Side-chain swaps in a nanobody against HNS binding protein

Target, HNS binding protein: MAMTKRAIVSFNLKAVLPTDQEEFIIKGLRELAKDVHSGEINPDGKQRHMLTLWLTEGMDAVIEFVLRDSFRSTIKEAVQEYSDAEFFSVSPATVRFKQ

Starting nanobody (numbered sequentially, not by an antibody scheme): QVQLQESGGGLVQAGGSLRLSCAKSGRTFGIKTIGWFRQAPGKEREFVAAIGWDYVLPNYADSVKGRFTILRDKGMNTAYLQMNSLEPEDTAVYYCAADRRLFSTNPETYFWGQGTQVTVSS

Structure prediction before any mutation:
Amino acid sequence: MAMTKRAIVSFNLKAVLPTDQEEFIIKGLRELAKDVHSGEINPDGKQRHMLTLWLTEGMDAVIEFVLRDSFRSTIKEAVQEYSDAEFFSVSPATVRFKQ
Amino acid sequence: QVQLQESGGGLVQAGGSLRLSCAKSGRTFGIKTIGWFRQAPGKEREFVAAIGWDYVLPNYADSVKGRFTILRDKGMNTAYLQMNSLEPEDTAVYYCAADRRLFSTNPETYFWGQGTQVTVSS
């Protein structure tokens, strides 16, 4: 019979988005909108969500979405990369931005 | 390490189109950006286009805006560069590049493919 341990790991994180990376995201949104409008691409659900956020809630919401998505992906990938990943599983990370 | 394999280069007439592919394999952990740089003879390697692997936002150099489209297929671990309205100035070796950072400008963190030649004749 195996032993199982369950834990919650919480930490505070400060993200400083350099001006060039913020500008890159803004340019990316403009290029995505152009490509979708011209029919060059059929946007996936994530792309549609970002465009909708931009129109309805503004750039700050898009940046938070990108950061949350990246944090969740990175944590999941880290667990999958280690040789003892069979010992660990992780739920999608909860990310709350402070006001 | 991550391995990047480019394909799709070749010779094309001005005004024509090509589609480049870059497949990633091996240790793909943490790759957040995949894109393309190019280097013409006697010139420095320059940015062409990139796309966020997870969040799927594209970015383009000014010289290719409106003509090139970058796409990614997560299931195939592949990025594509659709190049339309090619000009002789687009002649270069095109390198696939990958980065663990969200839009890093530091080339020391890039992983590079071997390159594929694109030649645009008049």

All structures and all shifts in binding described here were computed, and none was checked by experiment.

G30V, in CDR1, had a negative predicted effect relative to the starting nanobody, which served as the template. The backbone of G30 had hydrogen-bonded to target E77, and the mutant could not be placed reliably on the target. A branched valine may have crowded that helix or disfavored a loop shape open to glycine.

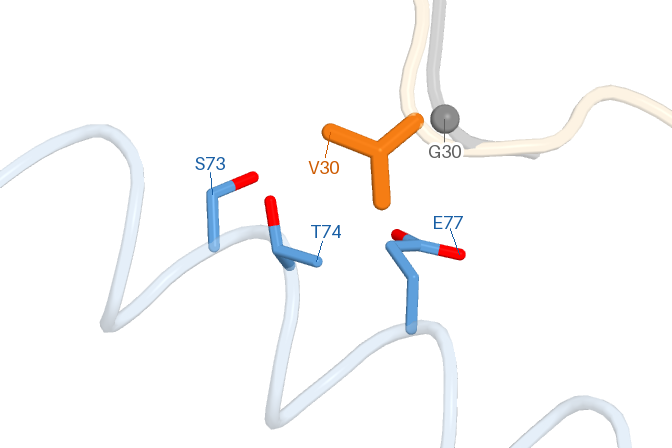
G30V beside target S73, T74 and E77, with the old side chain in gray, the new in orange and target residues in blue. Only one of the repeated predictions is pictured each time, with dashes for its possible hydrogen bonds; the discussion ignores those that don't recur across predictions.

F103L, in CDR3, was predicted to be about neutral and was not kept. Like phenylalanine, leucine lay against target F24 and I25 and made a backbone hydrogen bond to target Q21. This hydrophobic patch apparently did not require an aromatic partner.

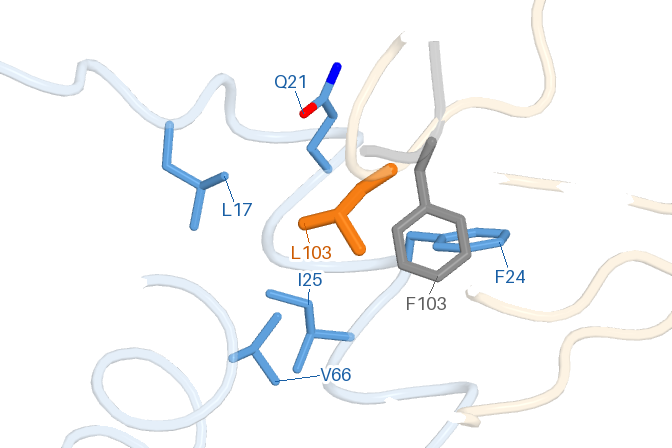
F103L with target Q21, F24 and I25.

D54S+L57W, in CDR2, was expected to be a weaker binder. D54 had hydrogen-bonded to target K46 and S73, while L57 had nestled among target I25, G28, L29, L32 and M50. No dependable bound structure emerged for the mutant. Tryptophan may have been too bulky for the leucine's pocket, though the swaps were not separated.

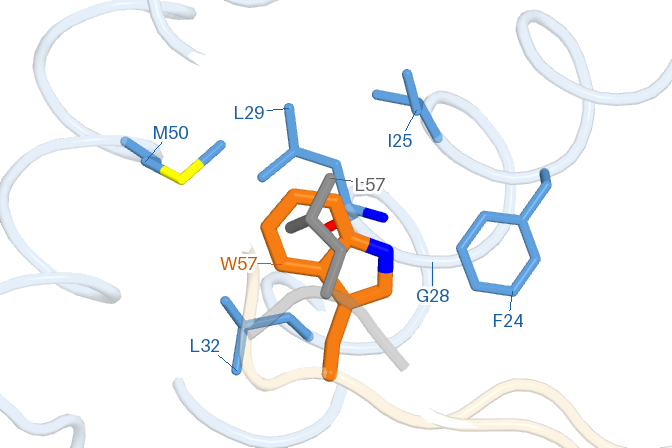
L57W among target I25, G28, L29, L32 and M50.

For R27L+L57R, the predicted effect was negative. R27 in CDR1 had only grazed target E81, whereas L57 had occupied a hydrophobic pocket. The mutant's placement was uncertain, but the cost of burying a charge makes L57R the likelier cause.

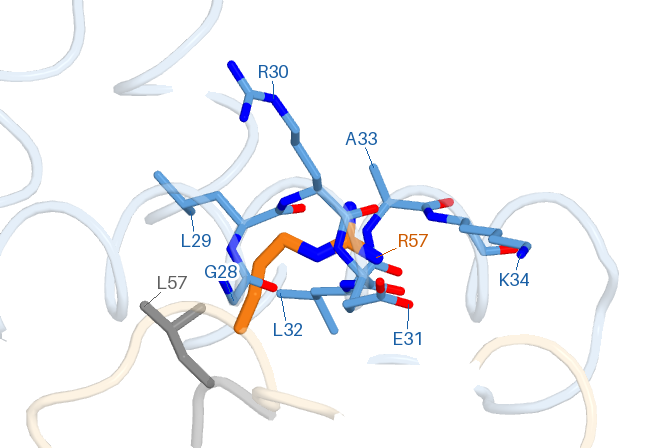
L57R near target G28, L29 and L32, with the mutant laid onto the template's pose.

P58Y+T105S was expected to be a stronger binder and became the template. In CDR2, P58 had rested on target G28, E31 and L32. Tyrosine kept the L32 contact, reached target I41 and hydrogen-bonded to target D35, although binder K65 stopped packing against target E31. Position 105 in CDR3 only brushed target D20 with either residue. The gain therefore probably came from tyrosine, whose ring and hydroxyl suit a hydrophobic surface edged by an acid.

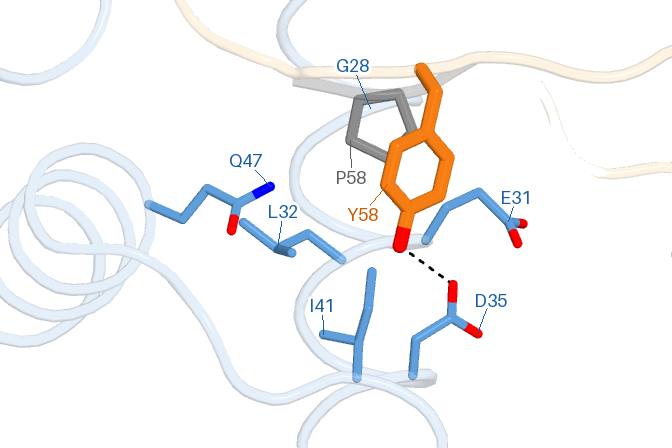
P58Y with target E31, L32, D35 and I41.

D54Y+S105N left predicted binding about the same, and the template stayed. In this template's model, D54 made only glancing contact with target K46, D69 and S73. Y54 lay against target S73 and E77, hydrogen-bonding to E77 and, through its backbone, to K46. N105 added a backbone hydrogen bond to target D20. These contacts did not explain the lack of a gain.

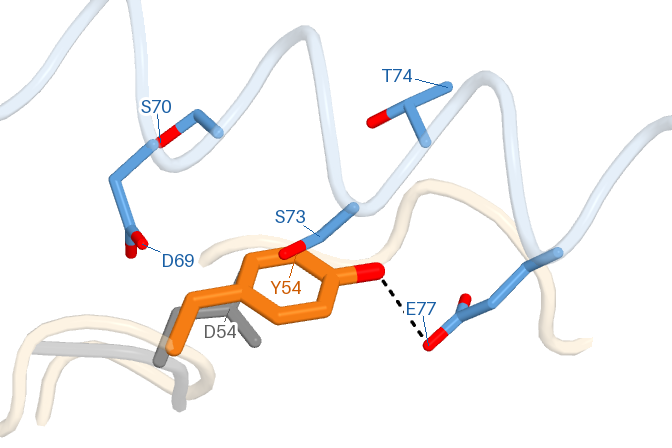
D54Y beside target D69, S73 and E77.

The predicted effect of Y58R+S104Q was negative. Arginine gave up the tyrosine's packing on target L32 and I41 and its bond to D35, merely skimming target G28, E31 and Q47. Position 104 in CDR3 remained peripheral, near target D20. Binder N59 gained a hydrogen bond to the backbone of target G28, apparently too little to compensate.

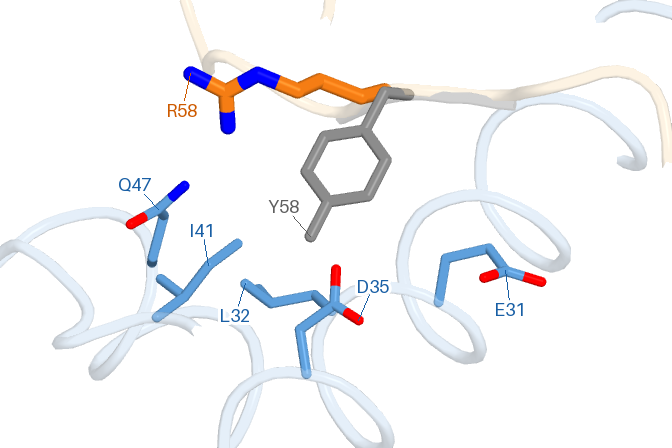
Y58R with target E31, L32, D35 and I41.

Y58N was expected to give a weaker binder. Asparagine made only faint contact with target G28, leaving target L32, D35 and I41 without the tyrosine's interactions, and binder Y55 came away from target M50. This single swap showed that Y58 mattered to the prediction, probably because a short polar group cannot match its reach and hydrophobic surface.

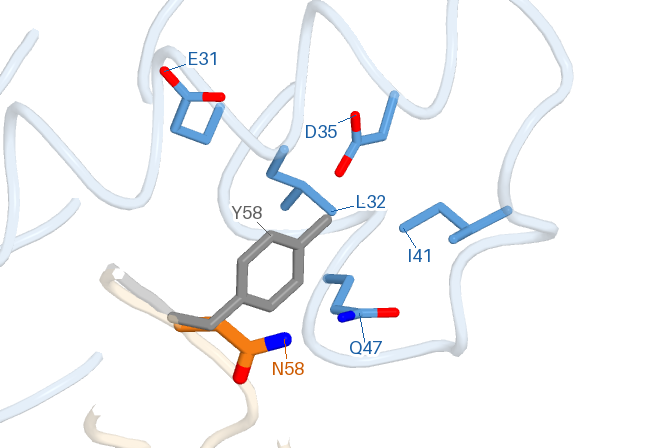
Y58N with target L32, D35 and I41.

L102V+F103E, in CDR3, had a negative predicted effect. V102 retained the leucine's backbone bond to target Q21 and its contact with V66, and also touched target I25. E103 still lay against target F24. The contacts alone did not explain the decline, but holding a carboxylate against a hydrophobic ring plausibly carried a desolvation cost.

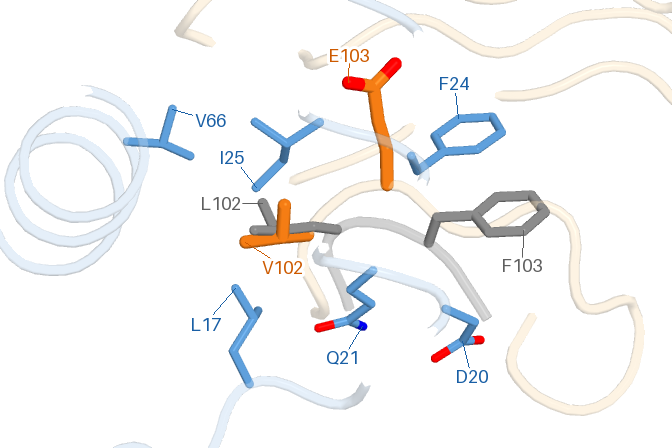
L102V+F103E with target Q21, F24, I25 and V66.

With Y55R+N59D, in CDR2, a weaker binder was expected. Y55 had covered target M50 and V66, while arginine scarcely reached target Q47. D59 formed a salt bridge with target K27 but lost the asparagine's packing on target F24 and its bond to that residue's backbone. Binder A50 also left F24, and binder W53 picked up target V66 and D69. The new contacts seemingly did not repay the losses, though neither swap was tested alone.

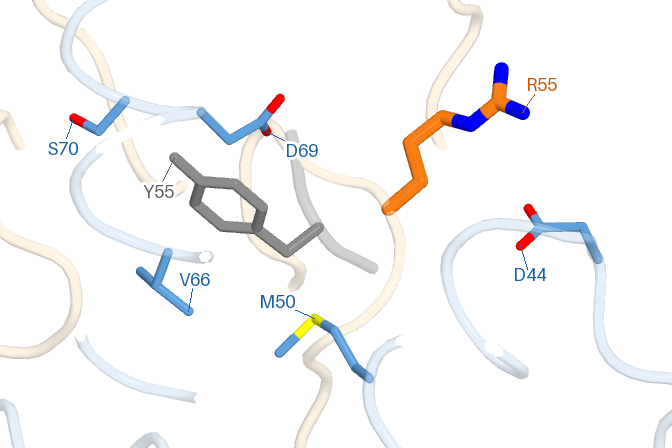
Y55R near target M50, V66 and D69.

A50S+I51K, in CDR2, was also negative in its predicted effect. A50 had sat against target F24, which the more polar serine hardly touched. Position 51 had no consistent target contact before or after. Binder Y55 lost target M50, and binder N59 lost its bond to the F24 backbone, suggesting that one or both swaps had shifted the loop.

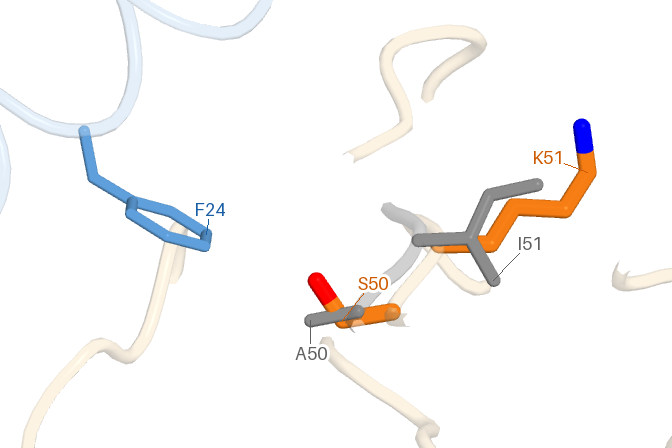
A50S+I51K with target F24.

F29N+Y58S was expected to bind more weakly. In CDR1, F29 had spanned target T74, E77 and A78, of which asparagine kept only E77. S58 grazed target G28 and E31 in place of the tyrosine's contacts. Binder L57 lost target L29, while binder Y55 gained target F24. Both swaps traded a broad ring for a small polar group, so either could have contributed.

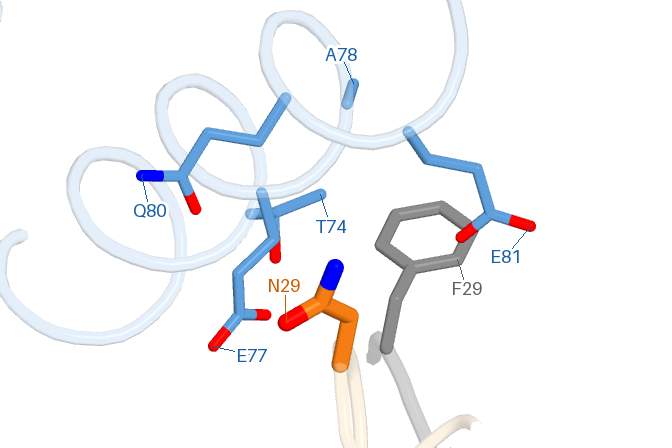
F29N beside target T74, E77, A78 and E81.

D54E+L57H had a strongly negative predicted effect. D54 had been loosely engaged, whereas L57 had fitted against target I25, G28, L29 and M50. The mutant had no trustworthy bound arrangement. A polar ring in the leucine's pocket was a plausible cause, but this pair alone could not establish that.

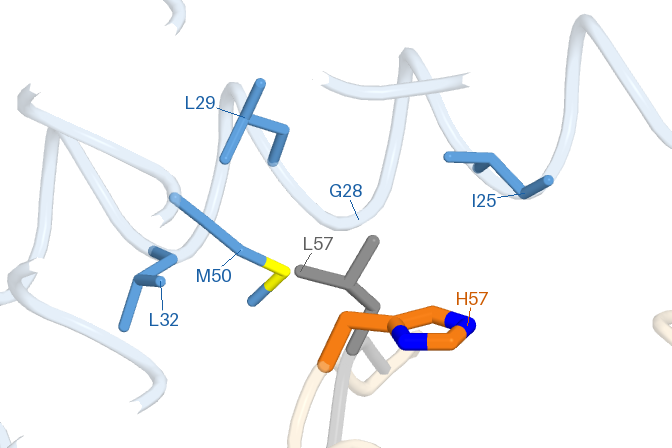
L57H among target I25, G28, L29 and M50.

L57F was expected to be a far weaker binder. It altered the same pocket, and again the nanobody could not be positioned with confidence. Since phenylalanine is hydrophobic too, the site probably selected for leucine's size and branched shape as well as its nonpolar character.

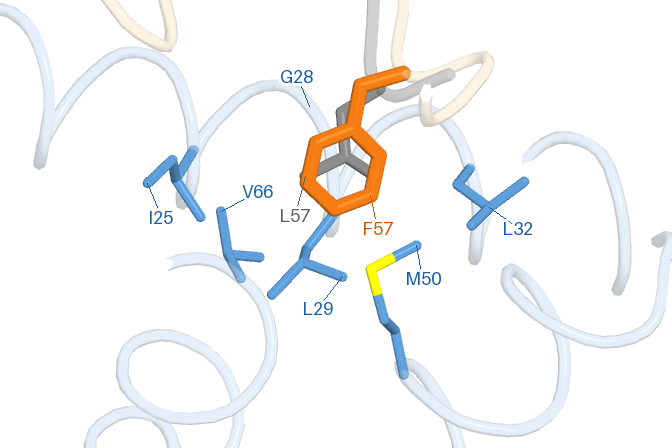
L57F among target I25, G28, L29, L32 and M50.

For Y55H+R101V, the predicted effect was positive, and both swaps entered the template. H55 kept the tyrosine's contact with target V66 but not with M50. In CDR3, V101 lay against target Q21 as arginine had, and binder S105 gained packing on target F24. Smaller side chains may have let the loops settle better, but the contacts gave no clear explanation and neither swap could be credited alone.

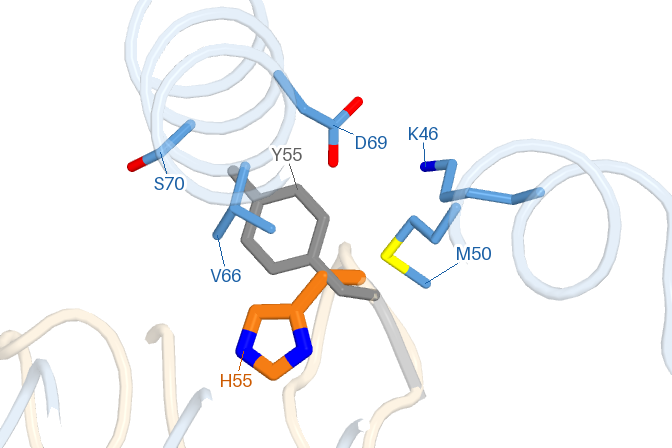
Y55H near target M50, V66 and D69.

S104A had a negative predicted effect. Serine had lightly touched target D20, Q21 and F24, while alanine brushed only F24, and binder S105 lost its packing there. The hydroxyl may have helped hold this stretch of CDR3 in shape despite making little direct contact.

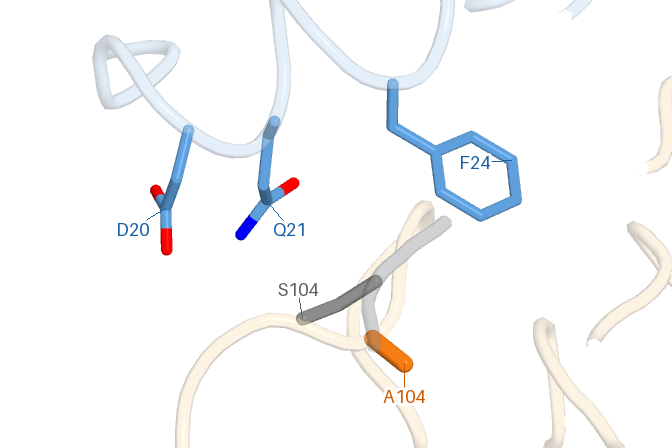
S104A with target D20, Q21 and F24.

H55Y+L102F was expected to be a weaker binder. The restored tyrosine touched target V66, as histidine had. F102 kept the leucine's backbone bond to target Q21 and its contacts with I25, V66 and L67, and added packing on target L17, Q21 and S70. However, binder F103 lost target I25 and binder S105 lost target F24. The larger ring may have displaced its neighbors, though the reversion at 55 could also have been responsible.

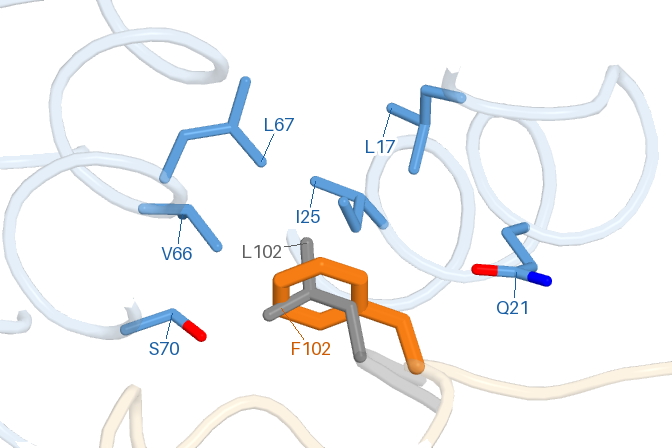
L102F among target L17, Q21, I25, V66, L67 and S70.

D54E had a positive predicted effect and was carried into the template. D54 had hydrogen-bonded to target S73 and, through its backbone, to target K46, but sat near the like charge of target E77. The longer glutamate lay along K46 and formed a salt bridge with it, probably a better setting for a negative charge. Binder R27 gained a salt bridge with target E81, and binder H55 gained target M50 and F65, while binder F29 and S105 lost their packing on target T74 and F24, respectively. This result also pointed to L57H as the liability in D54E+L57H, although the templates differed.

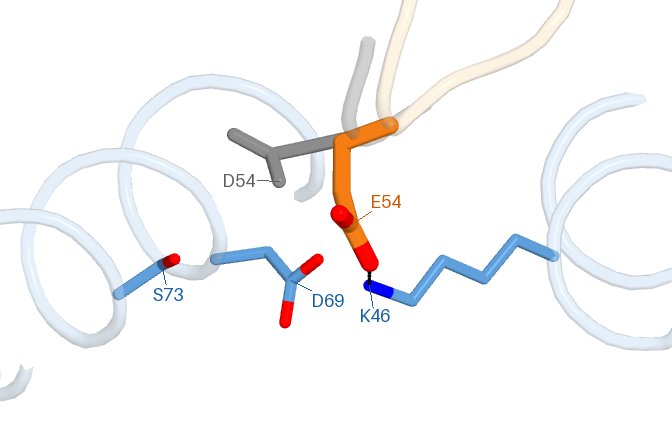
D54E with target K46, D69 and S73.

The best design overall carried D54E+Y55H+P58Y+R101V+T105S. It was expected to be a far stronger binder than the starting nanobody, and its interface was modelled with moderate confidence.

Final sequence: QVQLQESGGGLVQAGGSLRLSCAKSGRTFGIKTIGWFRQAPGKEREFVAAIGWEHVLYNYADSVKGRFTILRDKGMNTAYLQMNSLEPEDTAVYYCAADRVLFSSNPETYFWGQGTQVTVSS

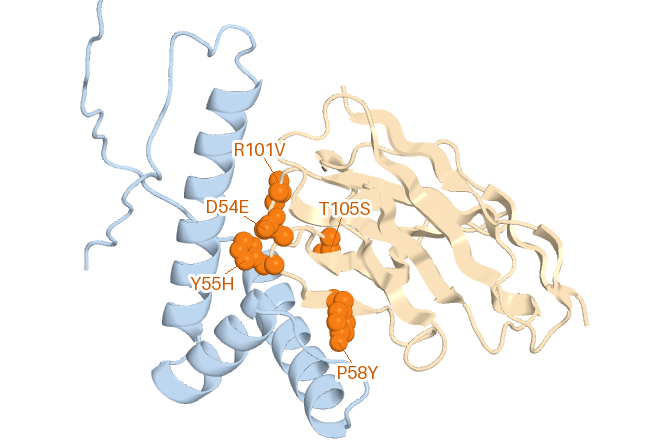
The final complex, with the target in pale blue, the binder in pale orange and side chains that differ from the start as orange spheres.

Overall, the predictions favored an interface built around CDR2, with leucine at binder position 57 in the pocket formed by target I25, G28, L29, L32 and M50. Next to it, they favored tyrosine at 58 to cover target L32 and I41 and bond to D35, and glutamate at 54 to pair with target K46. Histidine at 55, favored together with valine at 101, ended up against target M50, F65 and V66, with a hydrogen bond to target D69. The patch around target F24, I25 and V66 suited the hydrophobic binder residues A50, L102 and F103, with leucine about as good at 103, while binder N59 bonded to the F24 backbone. In CDR1, F29 and G30 held the target helix around E77.

The predictions argued against aromatic or charged residues at binder position 57, small polar residues or arginine at 58, valine at 30 and alanine at 104. Paired swaps suggested, less firmly, avoiding charge at 55 and 103 and extra bulk at 102. Added contacts did not by themselves improve predicted binding, particularly when neighboring residues lost their own.